# Editing a minibinder against phenylacetate-CoA oxygenase

The target is phenylacetate-CoA oxygenase from Thermus, possibly a single domain of it.

Target sequence: MVERYWEALKGVKDPEVPVLSVVEMGMVRGLEAEGEKVRVRFRPTFSGCPAQRLIQEEIRRALLEAGAKEVEVVTDLSPWSTEELSPEARAKLQGFGIAPPLPLALAEEALPPCPRCGSPDVVLRNPFGPALCKALYQCRACGEVFEAFKAV

Starting binder: GIEELFEMMRILIKINHRLTKMEMSFKRIEFRLEQMKKSKEVKKDKKIVEKKIEITIKIREIVIKMKMIVQMMEMIAVEIEKIKREIEKNQ

The two are predicted to dock like this:
């Protein structure tokens, strides 16, 4: 019974990172079912992000479509970290053209290497503001422009 | 209603993604134009390449301003949702 709801959530993508599901992002901390009442523990990845409210609504709708009659979304305030992304999730980011987050130990000192040519000679082109989980970089060797997931 | 608000949020996120793709494209064009400017192969129309670079930069700056506006609209949508929930709570 609970397995049906987990499968439904695997179909809910993060609208900012559509290659990954909310499950792959580590946003679902727990899922409990009592008959047709479902409680999901949702952990936001980024404080103040407008997409977080949309994600909660998409979770609710997915569970209702999977057969739930009542859905309670409970916020989990435990901090989220990019260290929680699995090797599989990191590979999906790479395949989508998004540089996966660097290990936290390296994040302040290192820049992501160019995904096209491997060059370390990259520059930050647009941080797009502190609220976003991604930044734009450009390789000065080959000119490739790519997104990178910010480590947190 | 709330449903229409969430649909607007979906649209704004999609617009922001498209604007990001535009920004990336113009940065790639700018790189190629700068390489052309440095090359000996730009024999007679270096001034034209410089003008193209200038135009490309201006367009990229407009795209960045549009992204800032879309981000502000996303934040406004969040505030409207908070207000609507507060009104429902005070019934």
């Amino acid at each position: 019974m609970v397995e049906r709801y987990w499968e439904a959530l695997k179909g809910v993508k993060d609208p900012e990172v559509p290659v990954l599901s909310v499950v792959e992002m580590g946003m679902v901390r727990g899922l409990e079912a009592e008959g047709e009442k479902v409680r999901v523990r949702f952990r936001p990845t980024f404080s103040g992000c407008p997409a977080q409210r949309l994600i909660q609504e998409e979770i609710r709708r997915a569970l209702l479509e999977a057969g739930a009659k009542e859905v309670e979304v409970v916020t989990d305030l435990s901090p989220w970290s990019t260290e929680e992304l699995s090797p599989e999730a990191r590979a999906k980011l790479q395949g989508f053209g998004i540089a996966p987050p660097l290990p936290l130990a390296l994040a302040e000192e290192a820049l992501p290497p160019c995904p096209r040519c491997g060059s370390p000679d990259v520059v930050l082109r647009n941080p797009f503001g502190p609220a976003l989980c991604k930044a734009l970089y450009q390789c000065r060797a080959c000119g490739e422009v790519f997104e990178a997931f910010k480590a947190v | 209603g709330i449903e229409e608000l969430f649909e607007m949020m979906r649209i704004l996120i999609k617009i922001n993604h498209r604007l990001t793709k535009m920004e990336m494209s113009f940065k790639r064009i700018e790189f190629r134009l700068e390489q052309m400017k440095k090359s000996k192969e730009v024999k007679k129309d270096k001034k034209i390449v410089e003008k193209k670079i200038e135009i490309t930069i201006k367009i990229r700056e407009i795209v960045i301003k549009m992204k800032m506006i879309v981000q502000m609209m996303e934040m406004i949508a969040v505030e409207i949702e908070k207000i609507k929930r507060e009104i429902e709570k005070n019934q």

Every structure and binding effect described here is computed, not measured.

## 1. I13V, M24Q and R28K

On the binder's first helix, I13 touches target P15 and A51, M24 lies against L136 and V145–E147, and R28 forms a salt bridge with E144 and a hydrogen bond to the V145 backbone. The predicted effect is strongly negative, with no reliable placement of the binder. Reduced nonpolar contact or altered hydrogen bonding could be responsible.

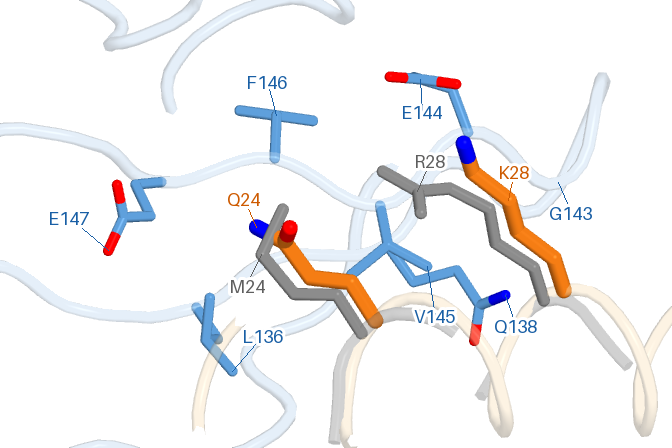
M24Q and R28K laid onto the earlier pose near target L136 and E144–E147, with old side chains gray, new ones orange and target residues blue. Only one of the repeated predictions is pictured each time, with dashes for its possible hydrogen bonds; the text goes by what most predictions agree on, which may be fewer bonds.

## 2. E74H

Binder E74, on the second helix, rests on target P50 near the like-charged E16. The candidate comes out behind in the prediction. Histidine keeps the P50 contact and removes an apparent repulsion, so the contacts do not explain the loss.

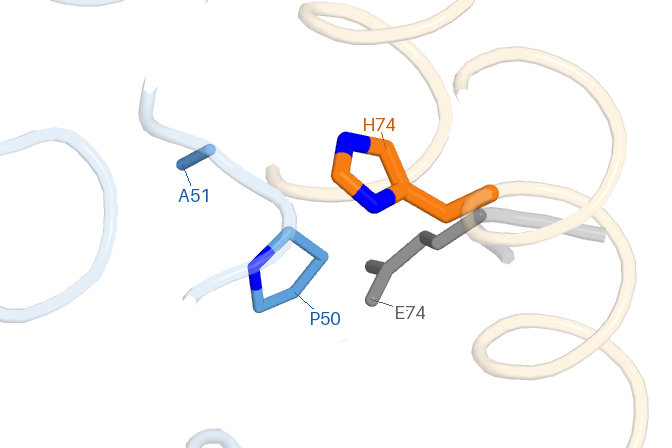
E74H beside target P50 and A51.

## 3. K67L and R85Q

In the second helix, binder K67 grazes target N126 and F128, while R85 sits near the similarly positive R53. The calculation heavily disfavors the pair and yields no trustworthy pose. These marginal original contacts offer no clear reason.

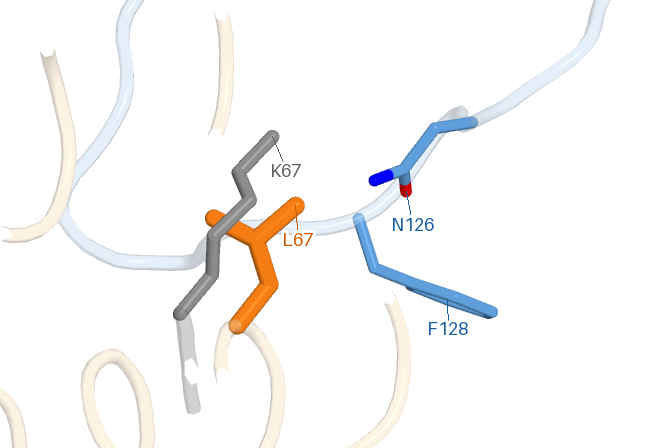
K67L near target N126 and F128.

## 4. F6G

Binder F6 lies against R53, L54 and E57 on a target helix. The edit is predicted to be highly deleterious, leaving the docking uncertain. Glycine probably costs both the ring's packing and some stability in the binder's first helix.

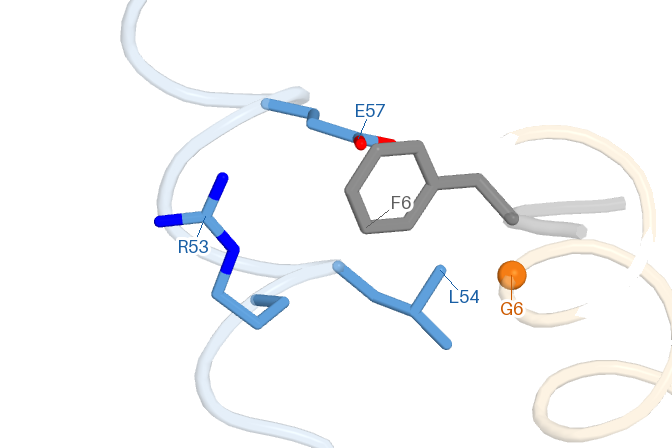
F6G opposite target R53, L54 and E57.

## 5. F31K

Farther along that helix, binder F31 covers target R140, C142 and G143. The candidate is far inferior by the score and has no dependable pose. A flexible, charged lysine is likely a poor substitute for a flat ring, particularly beside a target arginine.

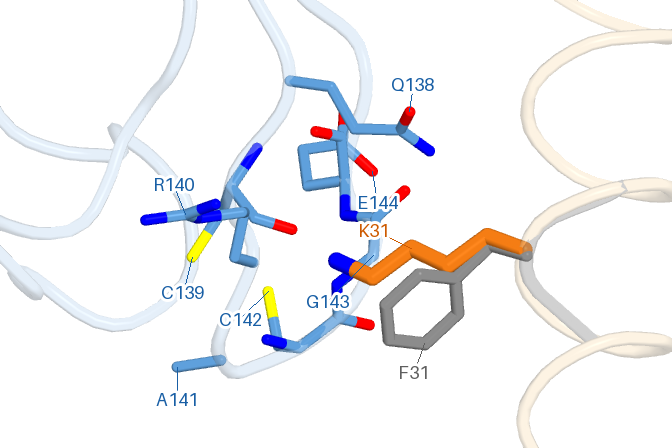
F31K laid onto the earlier pose, beside target R140, C142 and G143.

## 6. K27L, M66K and K84Q

Binder K27 touches target R125 and V145, and its backbone hydrogen-bonds to Q138. M66 and K84, on the second helix, have no lasting target contact. The predicted effect is positive, and this candidate becomes the baseline.

L27 keeps the old contacts without placing a positive charge beside R125. K66 lies on target F128 and bonds to its backbone, and Q84 reaches target L77. The pose also shifts: binder M9 gains P50, while R10 loses its salt bridge to E58. Any of the edits could contribute.

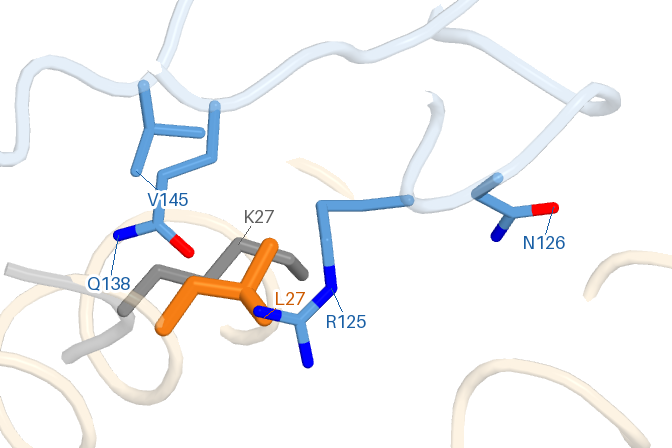
K27L among target R125, Q138 and V145.

## 7. M24K

In this baseline, binder M24 contacts target L136 and V145. The edit is predicted to be neutral and is not kept. Lysine's carbon chain preserves both contacts and its tip pairs with E147, but binder H17 loses a hydrogen bond to the P130 backbone, perhaps offsetting the gain.

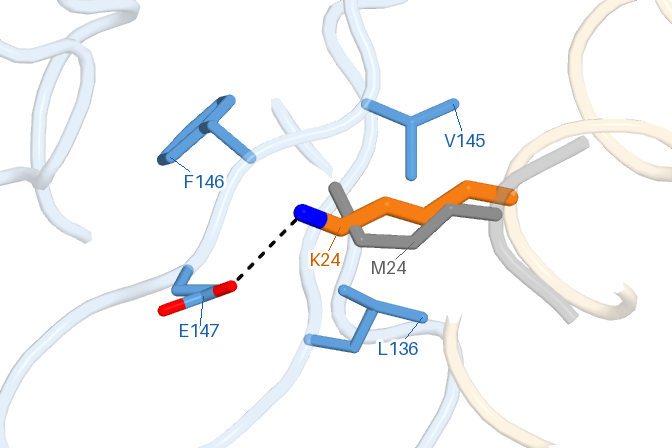
M24K near target L136, V145 and E147.

## 8. I13W, T20I and V70L

Binder I13, T20 and V70 touch target P50, P130 and F128, respectively. The candidate comes out level in the prediction, so the baseline stands. W13 adds P15 and a hydrogen bond to E16, I20 moves onto F128, and L70 adds L132. Binder N16 and H17 lose hydrogen bonds to the backbone of the target's G129–P130 loop, which may cancel the extra packing.

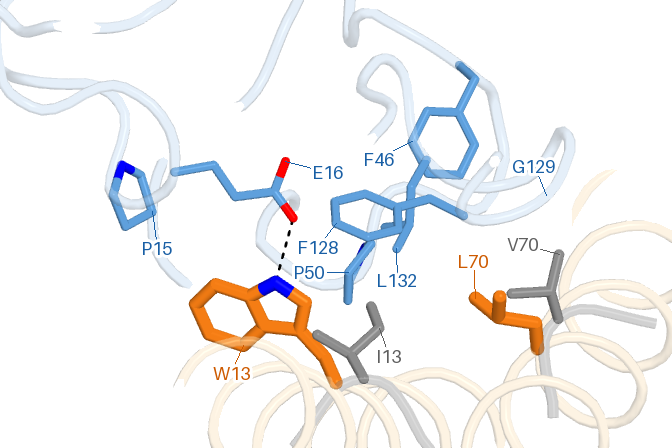
I13W and V70L with target P15, E16, P50, F128 and L132.

## 9. V63Q and E74H

On the second helix, binder V63 rests on target N126, and E74 only brushes L132. The calculation favors the pair, making it the new baseline. Q63 hydrogen-bonds to the R125 backbone, H74 lies against P50 and L132, and binder F6 regains L54 and E57. E74H alone was disfavored in candidate 2, so the difference may come from Q63 or from the changed background.

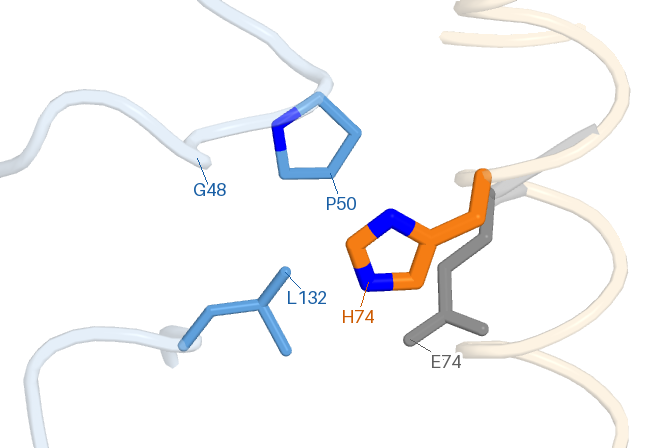
E74H near target P50 and L132, with the old binder laid onto the new pose.

## 10. N16Q

Binder N16, in the first helix, hydrogen-bonds to the backbone of target G129. The predicted effect is negligible, and the edit is dropped. The longer glutamine loses that bond and merely skims L132, while binder V70 loses its L132 contact. The bond seems dispensable.

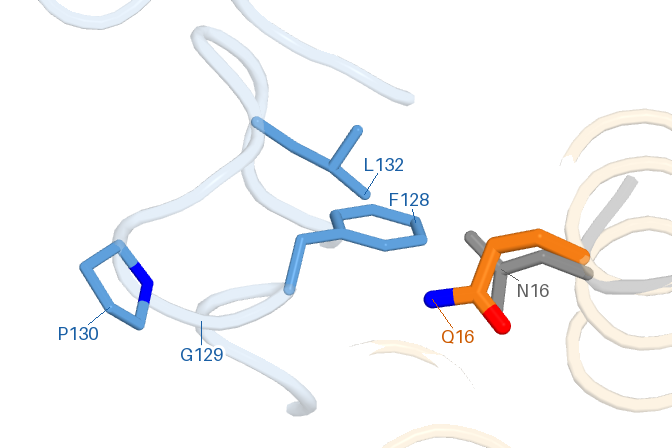
N16Q beside target G129, P130 and L132.

## 11. N16Q, E50K and M68K

Binder N16 still has its bond to target G129, whereas E50 and M68 on the second helix make no sustained target contact. The candidate ties with the baseline by the score and is set aside. None of the new side chains holds onto the target, suggesting some tolerance at these positions.

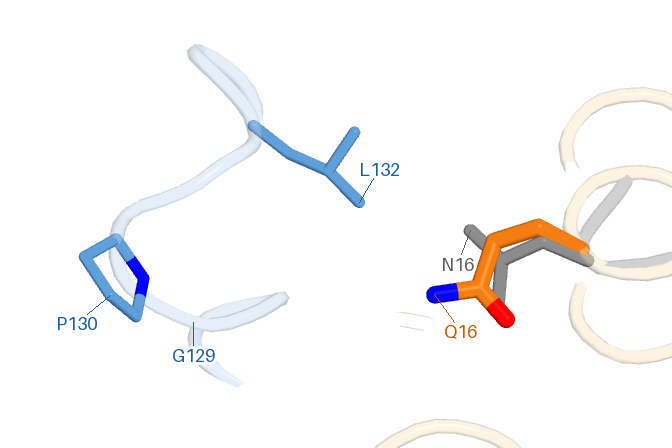
N16Q near the target loop containing G129, P130 and L132.

## 12. E3I, L27D and M73F

Binder E3 pairs with target R61 near the like-charged E57, L27 contacts R125, Q138 and V145, and M73 touches P50. The candidate falls far behind in the prediction. I3 leaves the target, D27 forms a salt bridge with R125, and F73 adds A51. Binder M9, N16 and K67 lose contacts. Placing a charge against V145 or crowding P50 may outweigh the new bridge, but neither effect is isolated.

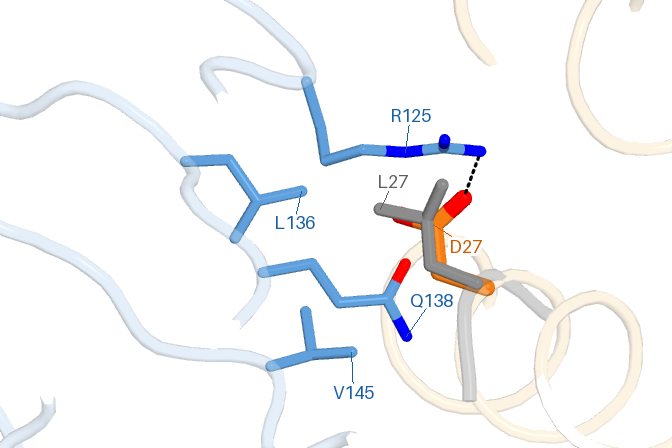
L27D among target R125, Q138 and V145.

## 13. K66Y

Binder K66 hydrogen-bonds to the backbone of target F128. The edit is predicted to be beneficial and joins the baseline. Tyrosine lies against F128 and L132, binder T20 gains F128, and Q84 bonds to R53. Binder N16 and Q63 lose their bonds to the target backbone, so covering this hydrophobic patch appears to be worth more than those polar contacts.

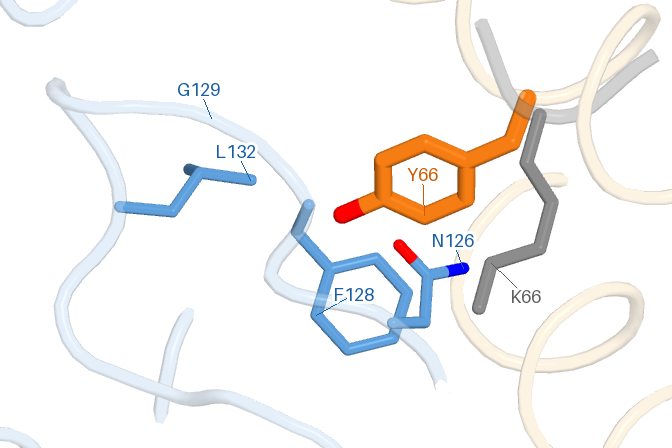
K66Y against target F128 and L132.

## 14. Q84E

Near the end of the second helix, binder Q84 touches and hydrogen-bonds to target R53. The calculation shows no preference, and glutamine stays. E84 makes a salt bridge instead, while binder T20 loses L136. Exchanging one polar contact with R53 for another apparently gains little.

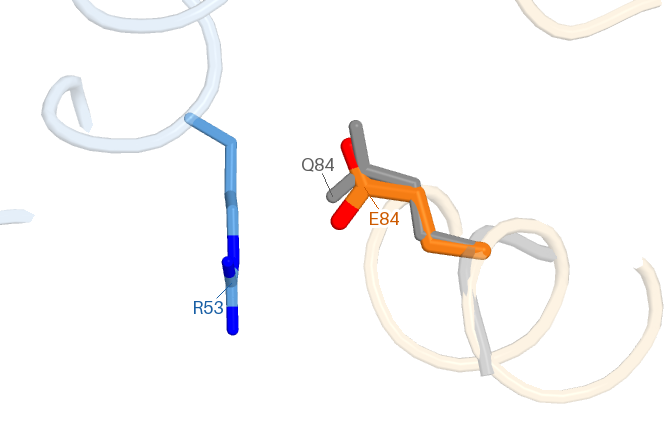
Q84E beside target R53.

## 15. F6S, E23Y and E30R

Binder F6 covers target R53, L54 and E57. Along the same helix, E23 bonds to N126 and touches L136, and E30 pairs with R125. The candidate is inferior by the score. S6 scarcely reaches L54, Y23 bonds to the R125 backbone and contacts P127 and L136, and R30 faces the positive R125. Lost packing and charge repulsion are both plausible costs.

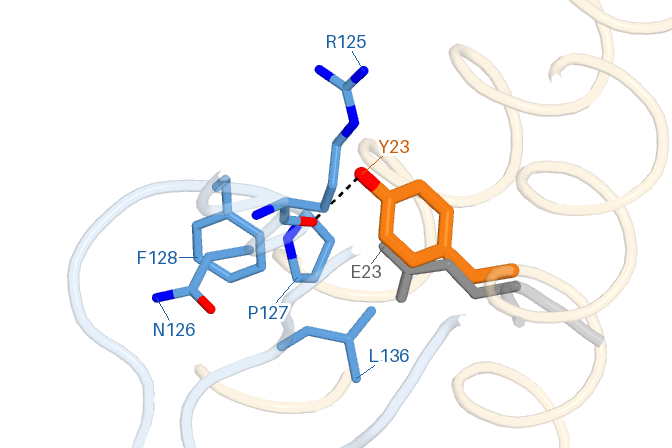
E23Y near target R125, N126, P127 and L136.

## 16. L27F and E81V

Binder L27 sits against target R125 and V145, and E81 forms a salt bridge with R53. The predicted effect is sharply negative. F27 keeps R125 and the backbone bond to Q138 but trades V145 for L136, and V81 loses the target altogether. Binder T20 and E23 also shed contacts. The bulkier ring may displace its helix, or the missing bridge may dominate.

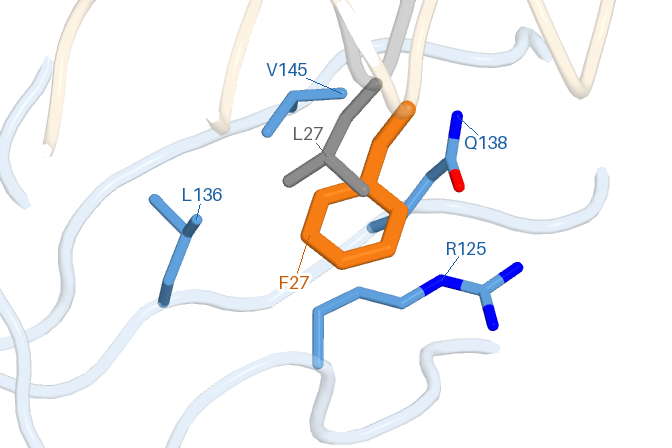
L27F among target R125, L136, Q138 and V145.

## 17. F6Y and K21Q

Binder F6 packs against target R53, L54 and E57, while K21 is at the fringe of E147. The pair is predicted to be neutral and is not adopted. Y6 keeps the same contacts, suggesting that either ring serves, and Q21 makes none that persist. Target R53 exchanges its bond with binder Q84 for a salt bridge with binder E88.

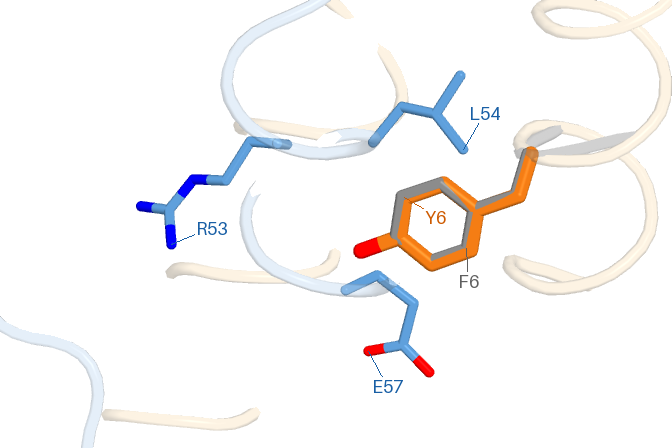
F6Y against target R53, L54 and E57.

## 18. E23K, R28H and E30D

Binder E23 bonds to target N126, R28 engages E144 and the V145 backbone, and E30 pairs with R125. The calculation strongly disfavors this candidate. K23 and D30 lose steady contact, and H28 only grazes Q138, G143 and V145. Binder H17, T20 and Y66 lose packing too. Removing these polar links together probably loosens the interface.

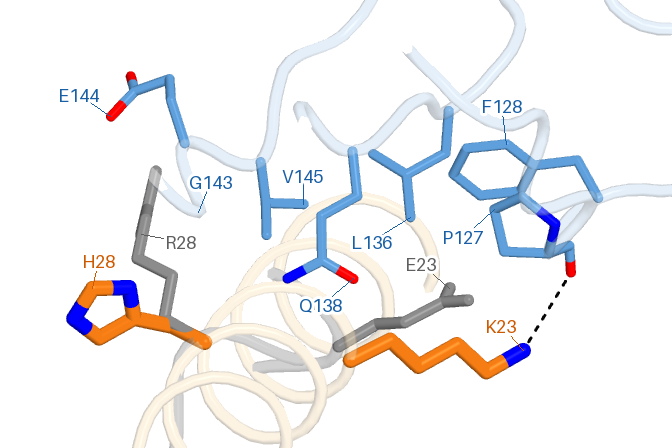
R28H and E23K near target L136, Q138, E144 and V145.

## What the predictions favor

The best design is candidate 13, carrying K27L, V63Q, M66Y, E74H and K84Q relative to the start. It comes out far ahead of the starting binder in the prediction, with a confidently modelled interface.

Final binder: GIEELFEMMRILIKINHRLTKMEMSFLRIEFRLEQMKKSKEVKKDKKIVEKKIEITIKIREIQIKYKMIVQMMHMIAVEIEKIQREIEKNQ

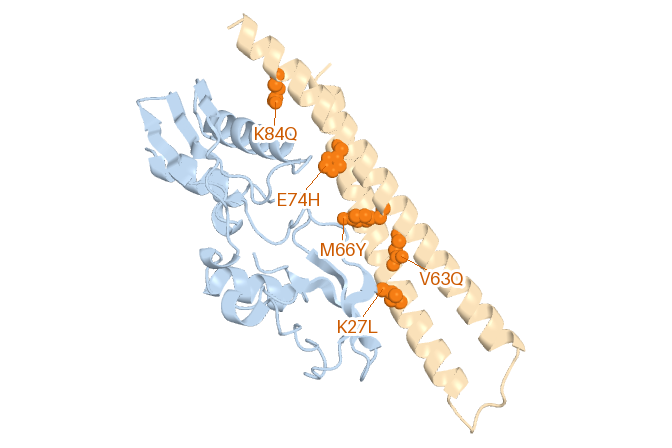
The whole final complex, with the target pale blue, the binder pale orange and side chains that differ from the start as orange spheres.

The predictions favor a first helix with an aromatic ring at binder position 6, against target R53, L54 and E57, and phenylalanine at 31, over R140–G143. On the second helix, tyrosine at 66 is preferred to lysine for covering target F128 and L132. These preferences have support from single edits, as does the tolerance of either methionine or lysine at 24.

Evidence from combined edits is less certain. It favors leucine at binder position 27 beside target V145, and retaining the binder-to-target pairs E23–N126, R28–E144, E30–R125 and E81–R53. Binder positions 16 and 84 accept conservative polar replacements.

The changes to avoid, by these predictions, are stripping the ring from position 6, putting lysine at 31, and shortening or reversing the charged side chains that reach the target. An added salt bridge or a larger side chain is no guarantee of better predicted binding, since contacts elsewhere often disappear in exchange.